Side-chain replacements in a nanobody against a Hirschia BRCT domain-containing protein

The target surface considered here, on a BRCT domain-containing protein from Hirschia, consists mostly of loops, bordered by helix and strand. It mixes hydrophobic side chains with acidic and basic ones. All structures and changes in binding below come from computation, and none is measured.

Target sequence: MTYTPDPWLILSKKSDLAADDISQMSSEDAWEAIAQLRDLTNENHDPAVRRLRMCFVGFSPELKEKLGDEAFALGFLVDNGLTKKLDFMVCGPTAPASKIRAAEKFGVEILMEFEFKEFQETGELPIRE

Starting nanobody sequence: EVQLVESGGGLVQAGDSLRLSCTASGRTVSTRDIAWFRQAPGKEREFVSVIIRLRARTDYADSVRGRFSISADSAKNTVYLQMNSLKPEDTAVYYCAVAKRYSFNGTYEPEQYAHWGQGTQVTVSS

Predicted structure:
Amino acid sequence: MTYTPDPWLILSKKSDLAADDISQMSSEDAWEAIAQLRDLTNENHDPAVRRLRMCFVGFSPELKEKLGDEAFALGFLVDNGLTKKLDFMVCGPTAPASKIRAAEKFGVEILMEFEFKEFQETGELPIRE
Amino acid sequence: EVQLVESGGGLVQAGDSLRLSCTASGRTVSTRDIAWFRQAPGKEREFVSVIIRLRARTDYADSVRGRFSISADSAKNTVYLQMNSLKPEDTAVYYCAVAKRYSFNGTYEPEQYAHWGQGTQVTVSS
Repeated sequence: MTYTPDPWLILSKKSDLAADDISQMSSEDAWEAIAQLRDLTNENHDPAVRRLRMCFVGFSPELKEKLGDEAFALGFLVDNGLTKKLDFMVCGPTAPASKIRAAEKFGVEILMEFEFKEFQETGELPIRE
Repeated sequence: EVQLVESGGGLVQAGDSLRLSCTASGRTVSTRDIAWFRQAPGKEREFVSVIIRLRARTDYADSVRGRFSISADSAKNTVYLQMNSLKPEDTAVYYCAVAKRYSFNGTYEPEQYAHWGQGTQVTVSS
């Protein structure tokens, strides 16, 4: 199952913008508003609170860059690959099993692409224990 | 299994300061939303403060804003609640807990939290 990110839904859940204003936005304007929301969040950011780190594994280079840009707009630090400091690894169709096992050993949260898309839509992600 | 242990409570005078600690297992402090709640006798558990990971910020109940400060030391896997200018109405058992979900807007209801610690008593006399 594949999902297309919905920036209008993201704004409705993460901003104070009125529903009528959001509904009138183009997709391009909605993504720009999300980027500016992240800038406002940075103004209110507590410097003692670290940002969560995410990487994308098993995607084409073009899709990896797009997903990374979307994650960056949501406030994540985007790493090029798996490290012990990583909080989330998002897996695409070609993610190697060895990377998945290494992420499990490091205690990194593993997400499938559709789970990342659902997070973008809802603003919430359950924690697997 | 996530486990949380509170400490640092005690009996103090109005106007005093006190620092509570919440020590967690694993990487919980560096990765999870962790909150302080409190419960006074005969009352329901109420929100005090939270670290919101997705927004990289902290938040507070209006009754403690400006007086309390939440912070974290990831190396010690510990969250602190610095309580300044304590008042008798701050008297309660203080609990820390971990949110069940990551949420962009934060989580403020006790039902959204799990792995509650045993609590630590704070008593503020006049």

Residues are numbered sequentially along each chain, not by an antibody convention. Every replacement is in the nanobody, and each mutant is compared with the parent, the best design up to that point.

1. When R32Q+R55L+F104S is modeled, the complex with the target is destabilized. The mutant removes positive charges from CDR1 and CDR2 and an aromatic ring from CDR3. Neither it nor the starting design has a reliably placed binding mode, so contacts cannot explain the loss. The starting design remains the parent.

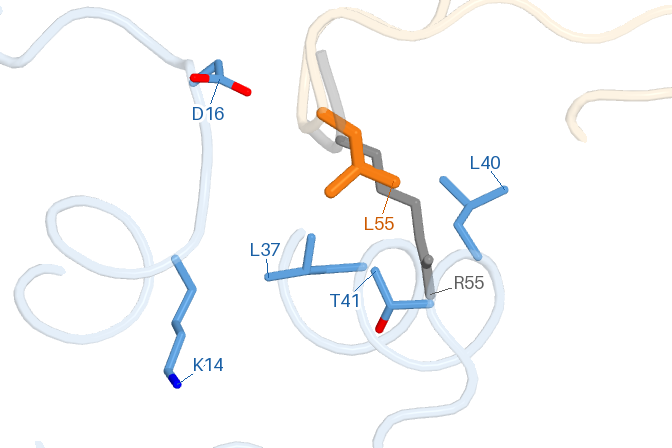
R55L near target Lys14, Asp16, Leu37 and Leu40, with the old side chain in gray, the new one in orange and target residues in blue. The close-ups each come from a single predicted structure, whose polar contacts are dashed; the text counts only contacts that most of the models share.

2. What S30I+R32K does to predicted binding is weaken it. Both replacements lie in CDR1, where a small hydroxyl side chain becomes a branched hydrocarbon and one basic residue is exchanged for another. The placement on the target is again uncertain, leaving no structural explanation, and neither replacement is kept.

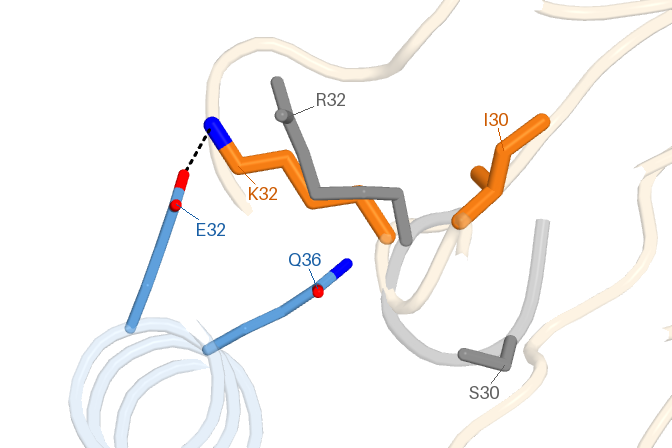
S30I and R32K, shown with target Glu32 and Gln36.

3. The computed binding call for R32Y+R101W is a loss. Aromatic rings replace arginines in CDR1 and CDR3, offering more surface to bury, but no dependable interface emerges. Every mutant so far changes Arg32, always alongside something else, so its share of the losses is unknown.

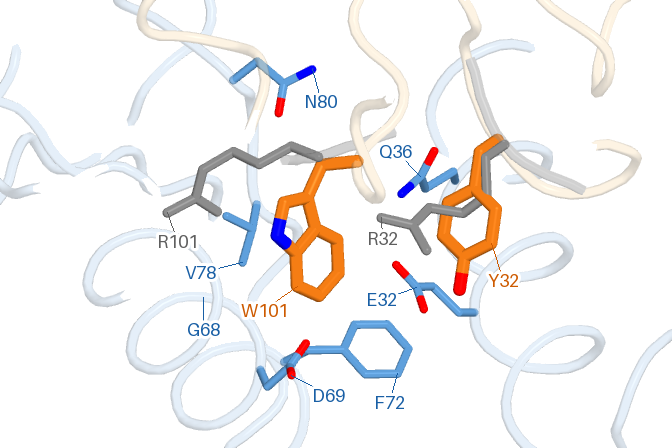
R32Y and R101W, shown with target Glu32, Gln36, Asp69 and Phe72.

4. Relative to the parent, T31A+T58I+Y102R makes the predicted interaction much stronger. A well-defined pose appears where there was none. In CDR1, Ala31 rests against target Phe88. In CDR2, Ile58 lies against target Asp46 and Val49 and hydrogen-bonds to Asp46 through its backbone. In CDR3, Arg102 forms a salt bridge with target Glu109, leans on Leu125, pairs backbone to backbone with it, and hydrogen-bonds to the main chain of Pro126.

Losing the threonine hydroxyls plausibly suits the nonpolar Phe88 and Val49, while arginine supplies a charge that tyrosine cannot. The replacements arrive together, so the credit stays shared. This mutant becomes the parent.

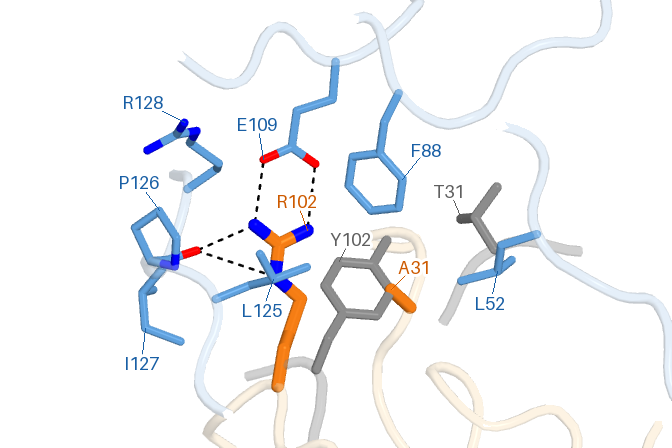
T31A and Y102R, shown with target Phe88, Glu109, Leu125 and Pro126.

5. When A56L+R102G+S103T is modeled, the complex is strongly destabilized. In the parent, CDR2 Ala56 sits against target Val49 and Arg51 and shares a backbone hydrogen bond with Asp46, while CDR3 Ser103 hydrogen-bonds to target Glu124. The mutant has no settled pose. Leucine may be too large for the alanine's place, and glycine removes the salt bridge to Glu109 and probably loosens the loop. Threonine keeps a hydroxyl but adds a branch. All three are discarded.

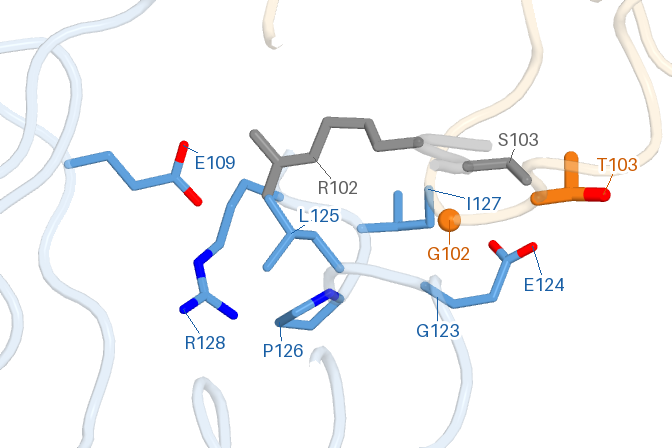
R102G and S103T, shown with target Glu109, Glu124, Leu125 and Pro126.

6. What S30G+R102E does to predicted binding is strengthen it. The pose shifts. Ser30 had hydrogen-bonded to target Asp87, whereas Gly30 uses its backbone to reach target Arg50. Glu102 gives up the salt bridge to Glu109 and forms one with target Arg128, keeping the backbone pairing with Leu125. Position 102 evidently has partners of both charges within reach, which may be why the reversal is tolerated.

Elsewhere, nanobody Ala31 gains contact with Asp87, and Arg32 hydrogen-bonds to the Arg128 backbone, at the price of bringing like charges close. Nanobody Leu54 leaves Leu125, Ile58 stops resting on Asp46, and Ser103 loses its hydrogen bond to Glu124. Both replacements are carried forward.

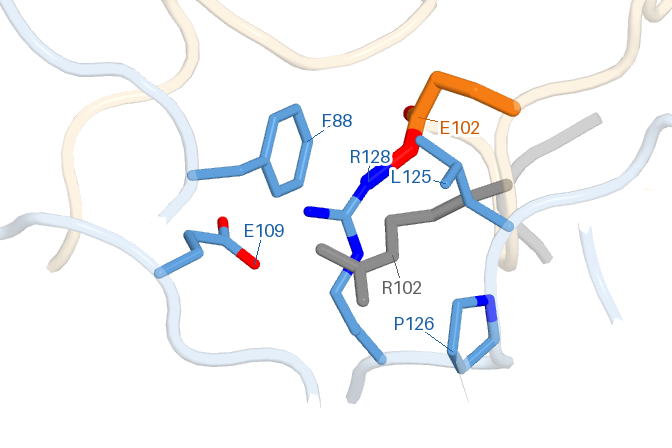
R102E, shown with target Glu109, Leu125 and Arg128.

7. The computed binding call for A56L+R101P is a large loss. In the parent, Ala56 touches target Val49. CDR3 Arg101 lies along target Glu124 and Ile127, forms a salt bridge with Glu124 and hydrogen-bonds to the Leu125 backbone. Proline has neither the charge nor a hydrogen-bond donor, and it constrains the loop. That change, crowding by Leu56, or both could explain why the mutant cannot be placed reliably. The parent stands.

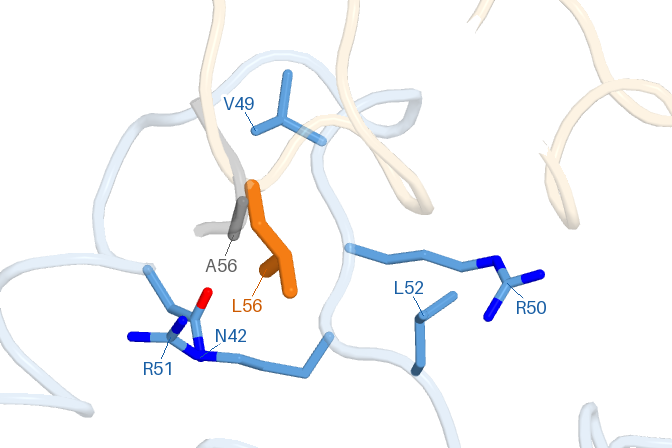
A56L, shown with target Val49, Arg50, Arg51 and Leu52.

8. Relative to the parent, I58L+E102S+S103Y makes the modeled interaction much weaker. No clear binding mode survives. Ser102 could in principle keep the backbone bond to target Leu125, but it cannot replace the salt bridge to Arg128. Tyr103 puts a large ring where serine sat against target Glu124, and Leu58 moves the branch point of the side chain that meets target Val49. Their effects cannot be separated, and none is kept.

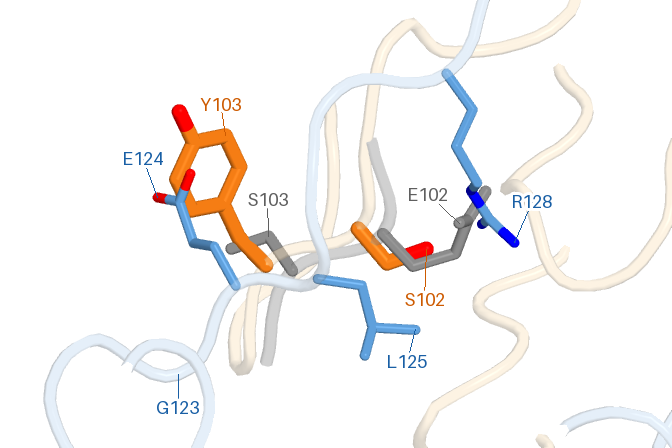
E102S and S103Y, shown with target Glu124, Leu125 and Arg128.

9. When L54V+R57Q+R101Y is modeled, the complex is greatly destabilized. CDR2 Leu54 had nestled against target Phe76 and Phe119, and the shorter valine may not reach these rings. Tyr101 forfeits the salt bridge to target Glu124. Arg57 only grazed target Val49, making its replacement a less obvious cause. The pose becomes uncertain, and the parent is retained.

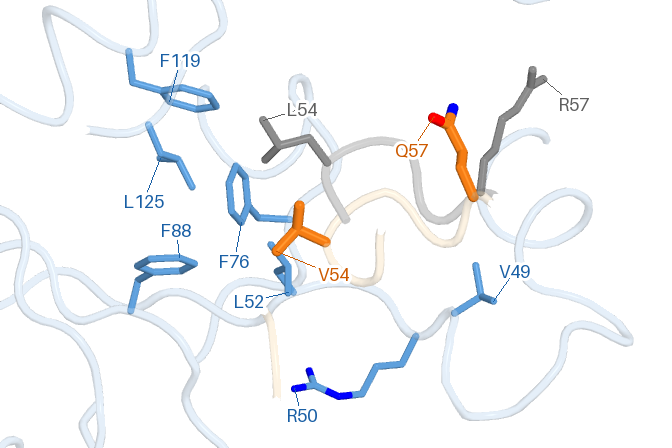
L54V and R57Q, shown with target Val49, Phe76, Phe119 and Leu125.

10. What R32L+F104W does to predicted binding is weaken it sharply. In the parent, CDR3 Phe104 fits against target Leu74, Phe119 and Gly123, with a backbone hydrogen bond to Gly123. Tryptophan is also aromatic but may be too bulky for this spot. Leu32 relieves the charge repulsion with target Arg128, yet its side chain cannot hydrogen-bond as arginine's can. The mutant lacks a trustworthy pose and is set aside.

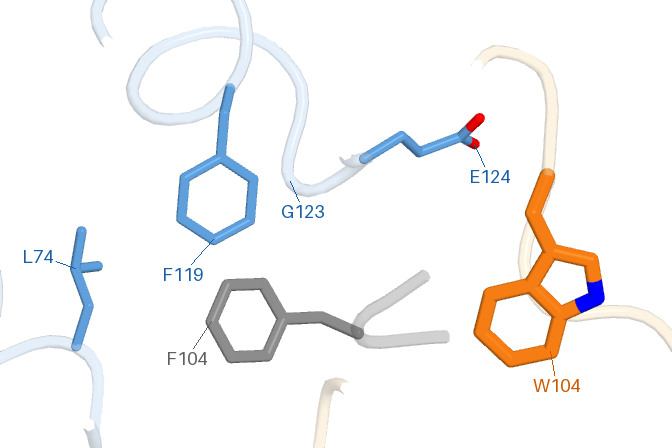
F104W, shown with target Leu74, Phe119 and Gly123.

11. The computed binding call for R53F+A56L+E102D is a heavy loss. CDR2 Arg53, which lay against target Leu52, becomes a rigid ring, and Leu56 again enlarges the residue facing target Val49. Asp102 keeps the negative charge but may be too short to reach target Arg128. The defined pose disappears and the parent stays. Every mutant carrying A56L fares badly, which suggests limited room there, although it is never tested alone.

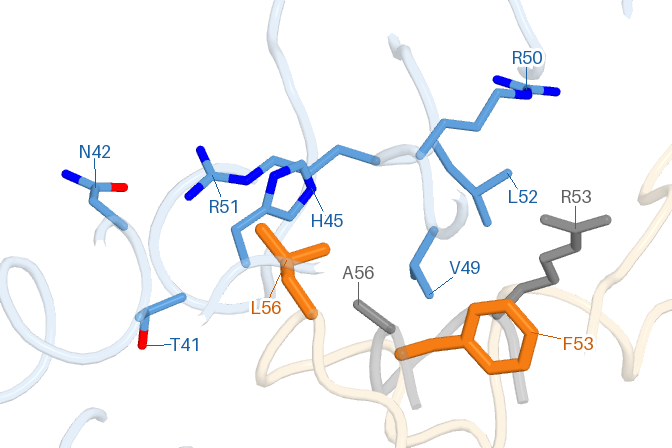
R53F and A56L, shown with target His45, Val49, Arg51 and Leu52.

12. Relative to the parent, A31P+K100H makes the predicted interaction far weaker. Ala31 had touched target Asp87 and Phe88, and proline may force an unsuitable bend in CDR1. CDR3 Lys100 bonded to target Arg128 backbone to backbone, which histidine could also do, so the contacts do not explain any cost from K100H. The mutant has no convincing placement and is dropped.

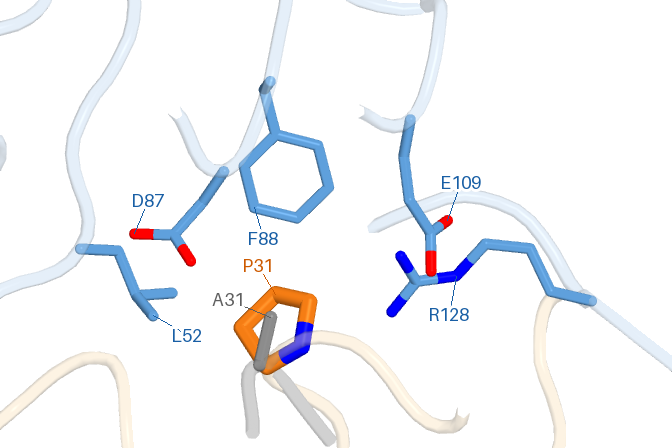
A31P, shown with target Asp87, Phe88 and Arg128.

13. When T28E+F104T is modeled, the complex is severely destabilized. CDR1 Thr28 only brushed target Gly107, whereas Phe104 occupied the hydrophobic patch at target Leu74 and Phe119. A small, polar threonine would leave much of that patch uncovered. This seems the likelier reason the pose is lost, though the added charge at position 28 may contribute. The parent is unchanged.

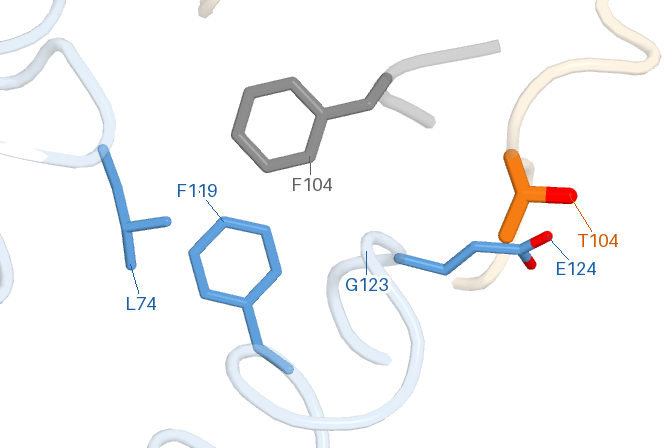
F104T, shown with target Leu74, Phe119 and Gly123.

14. What A31G+E102R+T107N does to predicted binding is strengthen it. The pose shifts again. Gly31 gives up alanine's contacts with target Asp87 and Phe88 and only skims Leu52. Arg102 trades the Arg128 salt bridge for the earlier one with Glu109, keeps the backbone pairing with Leu125, and regains contact with that leucine and the Pro126 backbone, though it sits near the like charge of Arg128. CDR3 position 107 makes no lasting target contact before or after.

Nanobody Val29 now meets Arg128, Leu54 returns to Leu125, and Ile58 again rests on Asp46. Gly30 loses its bond to Arg50, and Arg32 loses both its bond to Arg128 and the repulsion. Since mutant 6 improves with the opposite charge swap, the preference at 102 may depend on the surrounding residues. This mutant becomes the parent.

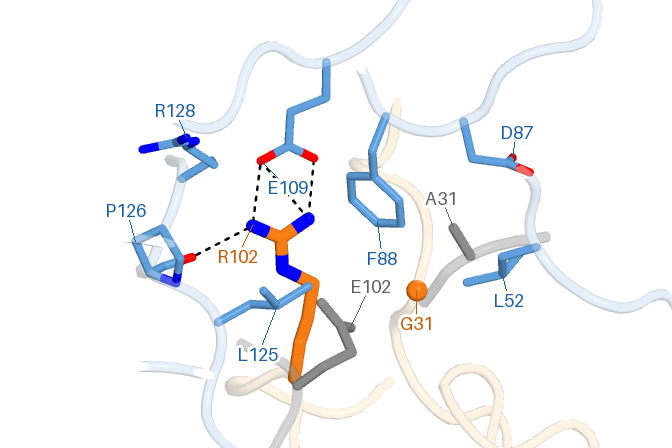
A31G and E102R, shown with target Leu52, Phe88, Glu109, Leu125 and Arg128.

15. The computed binding call for G30S+I58T+R102Y is a large loss. All three positions revert to their starting residues, and the pose becomes uncertain once more. Gly30 had only slight contact with target Phe88 and Glu109. Thr58 offers less hydrocarbon to target Val49, and Tyr102 cannot form the salt bridge with Glu109. The result supports the value of the parent's residues as a group, and the reversions are discarded.

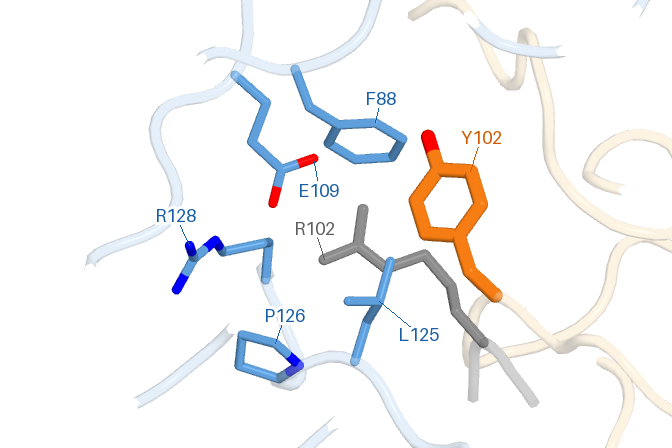
R102Y, shown with target Glu109, Leu125, Pro126 and Arg128.

The best design is mutant 14, which carries S30G+T31G+T58I+Y102R+T107N relative to the start. It has a confidently modeled interface and is predicted to bind far better than the starting nanobody.

Final sequence: EVQLVESGGGLVQAGDSLRLSCTASGRTVGGRDIAWFRQAPGKEREFVSVIIRLRARIDYADSVRGRFSISADSAKNTVYLQMNSLKPEDTAVYYCAVAKRRSFNGNYEPEQYAHWGQGTQVTVSS

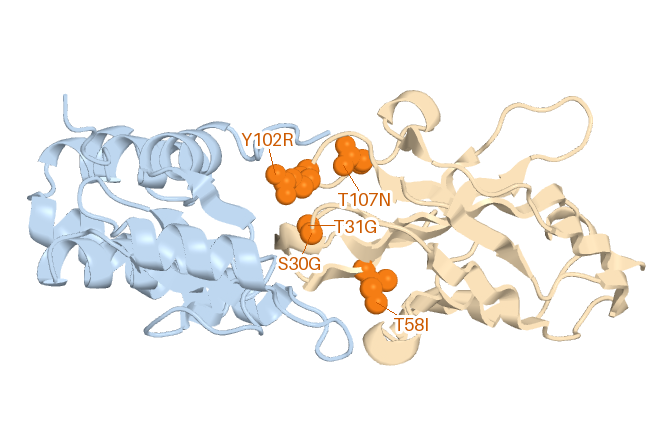
The whole final complex, with the target in pale blue, the nanobody in pale orange and side chains that differ from the start as orange spheres.

The predictions favor a CDR3 that runs along the target loop from Gly123 to Arg128 and makes backbone hydrogen bonds to Gly123 and Leu125. On the nanobody, they favor Arg101 and a small hydroxyl at 103 facing target Glu124, and Phe104 covering target Leu74 and Phe119. Position 102 appears to need a long, charged side chain: arginine toward target Glu109 in the best design, or glutamate toward Arg128 in a shifted pose.

In CDR2, the models favor hydrophobic residues of closely matched size: Leu54 against target Phe119 and Leu125, and Ile51, Ala56 and Ile58 around target Val49, with the backbones of 56 and 58 bonding to Asp46. In CDR1, they favor small residues at 30 and 31, with Val29 against target Arg128.

The changes to avoid, all inferred from mutants with several replacements, are added bulk at 56 or 103, proline at 31 or 101, loss of charge at 101 or 102, shorter side chains at 54, 58 or 102, and either a larger ring or a small polar residue at 104.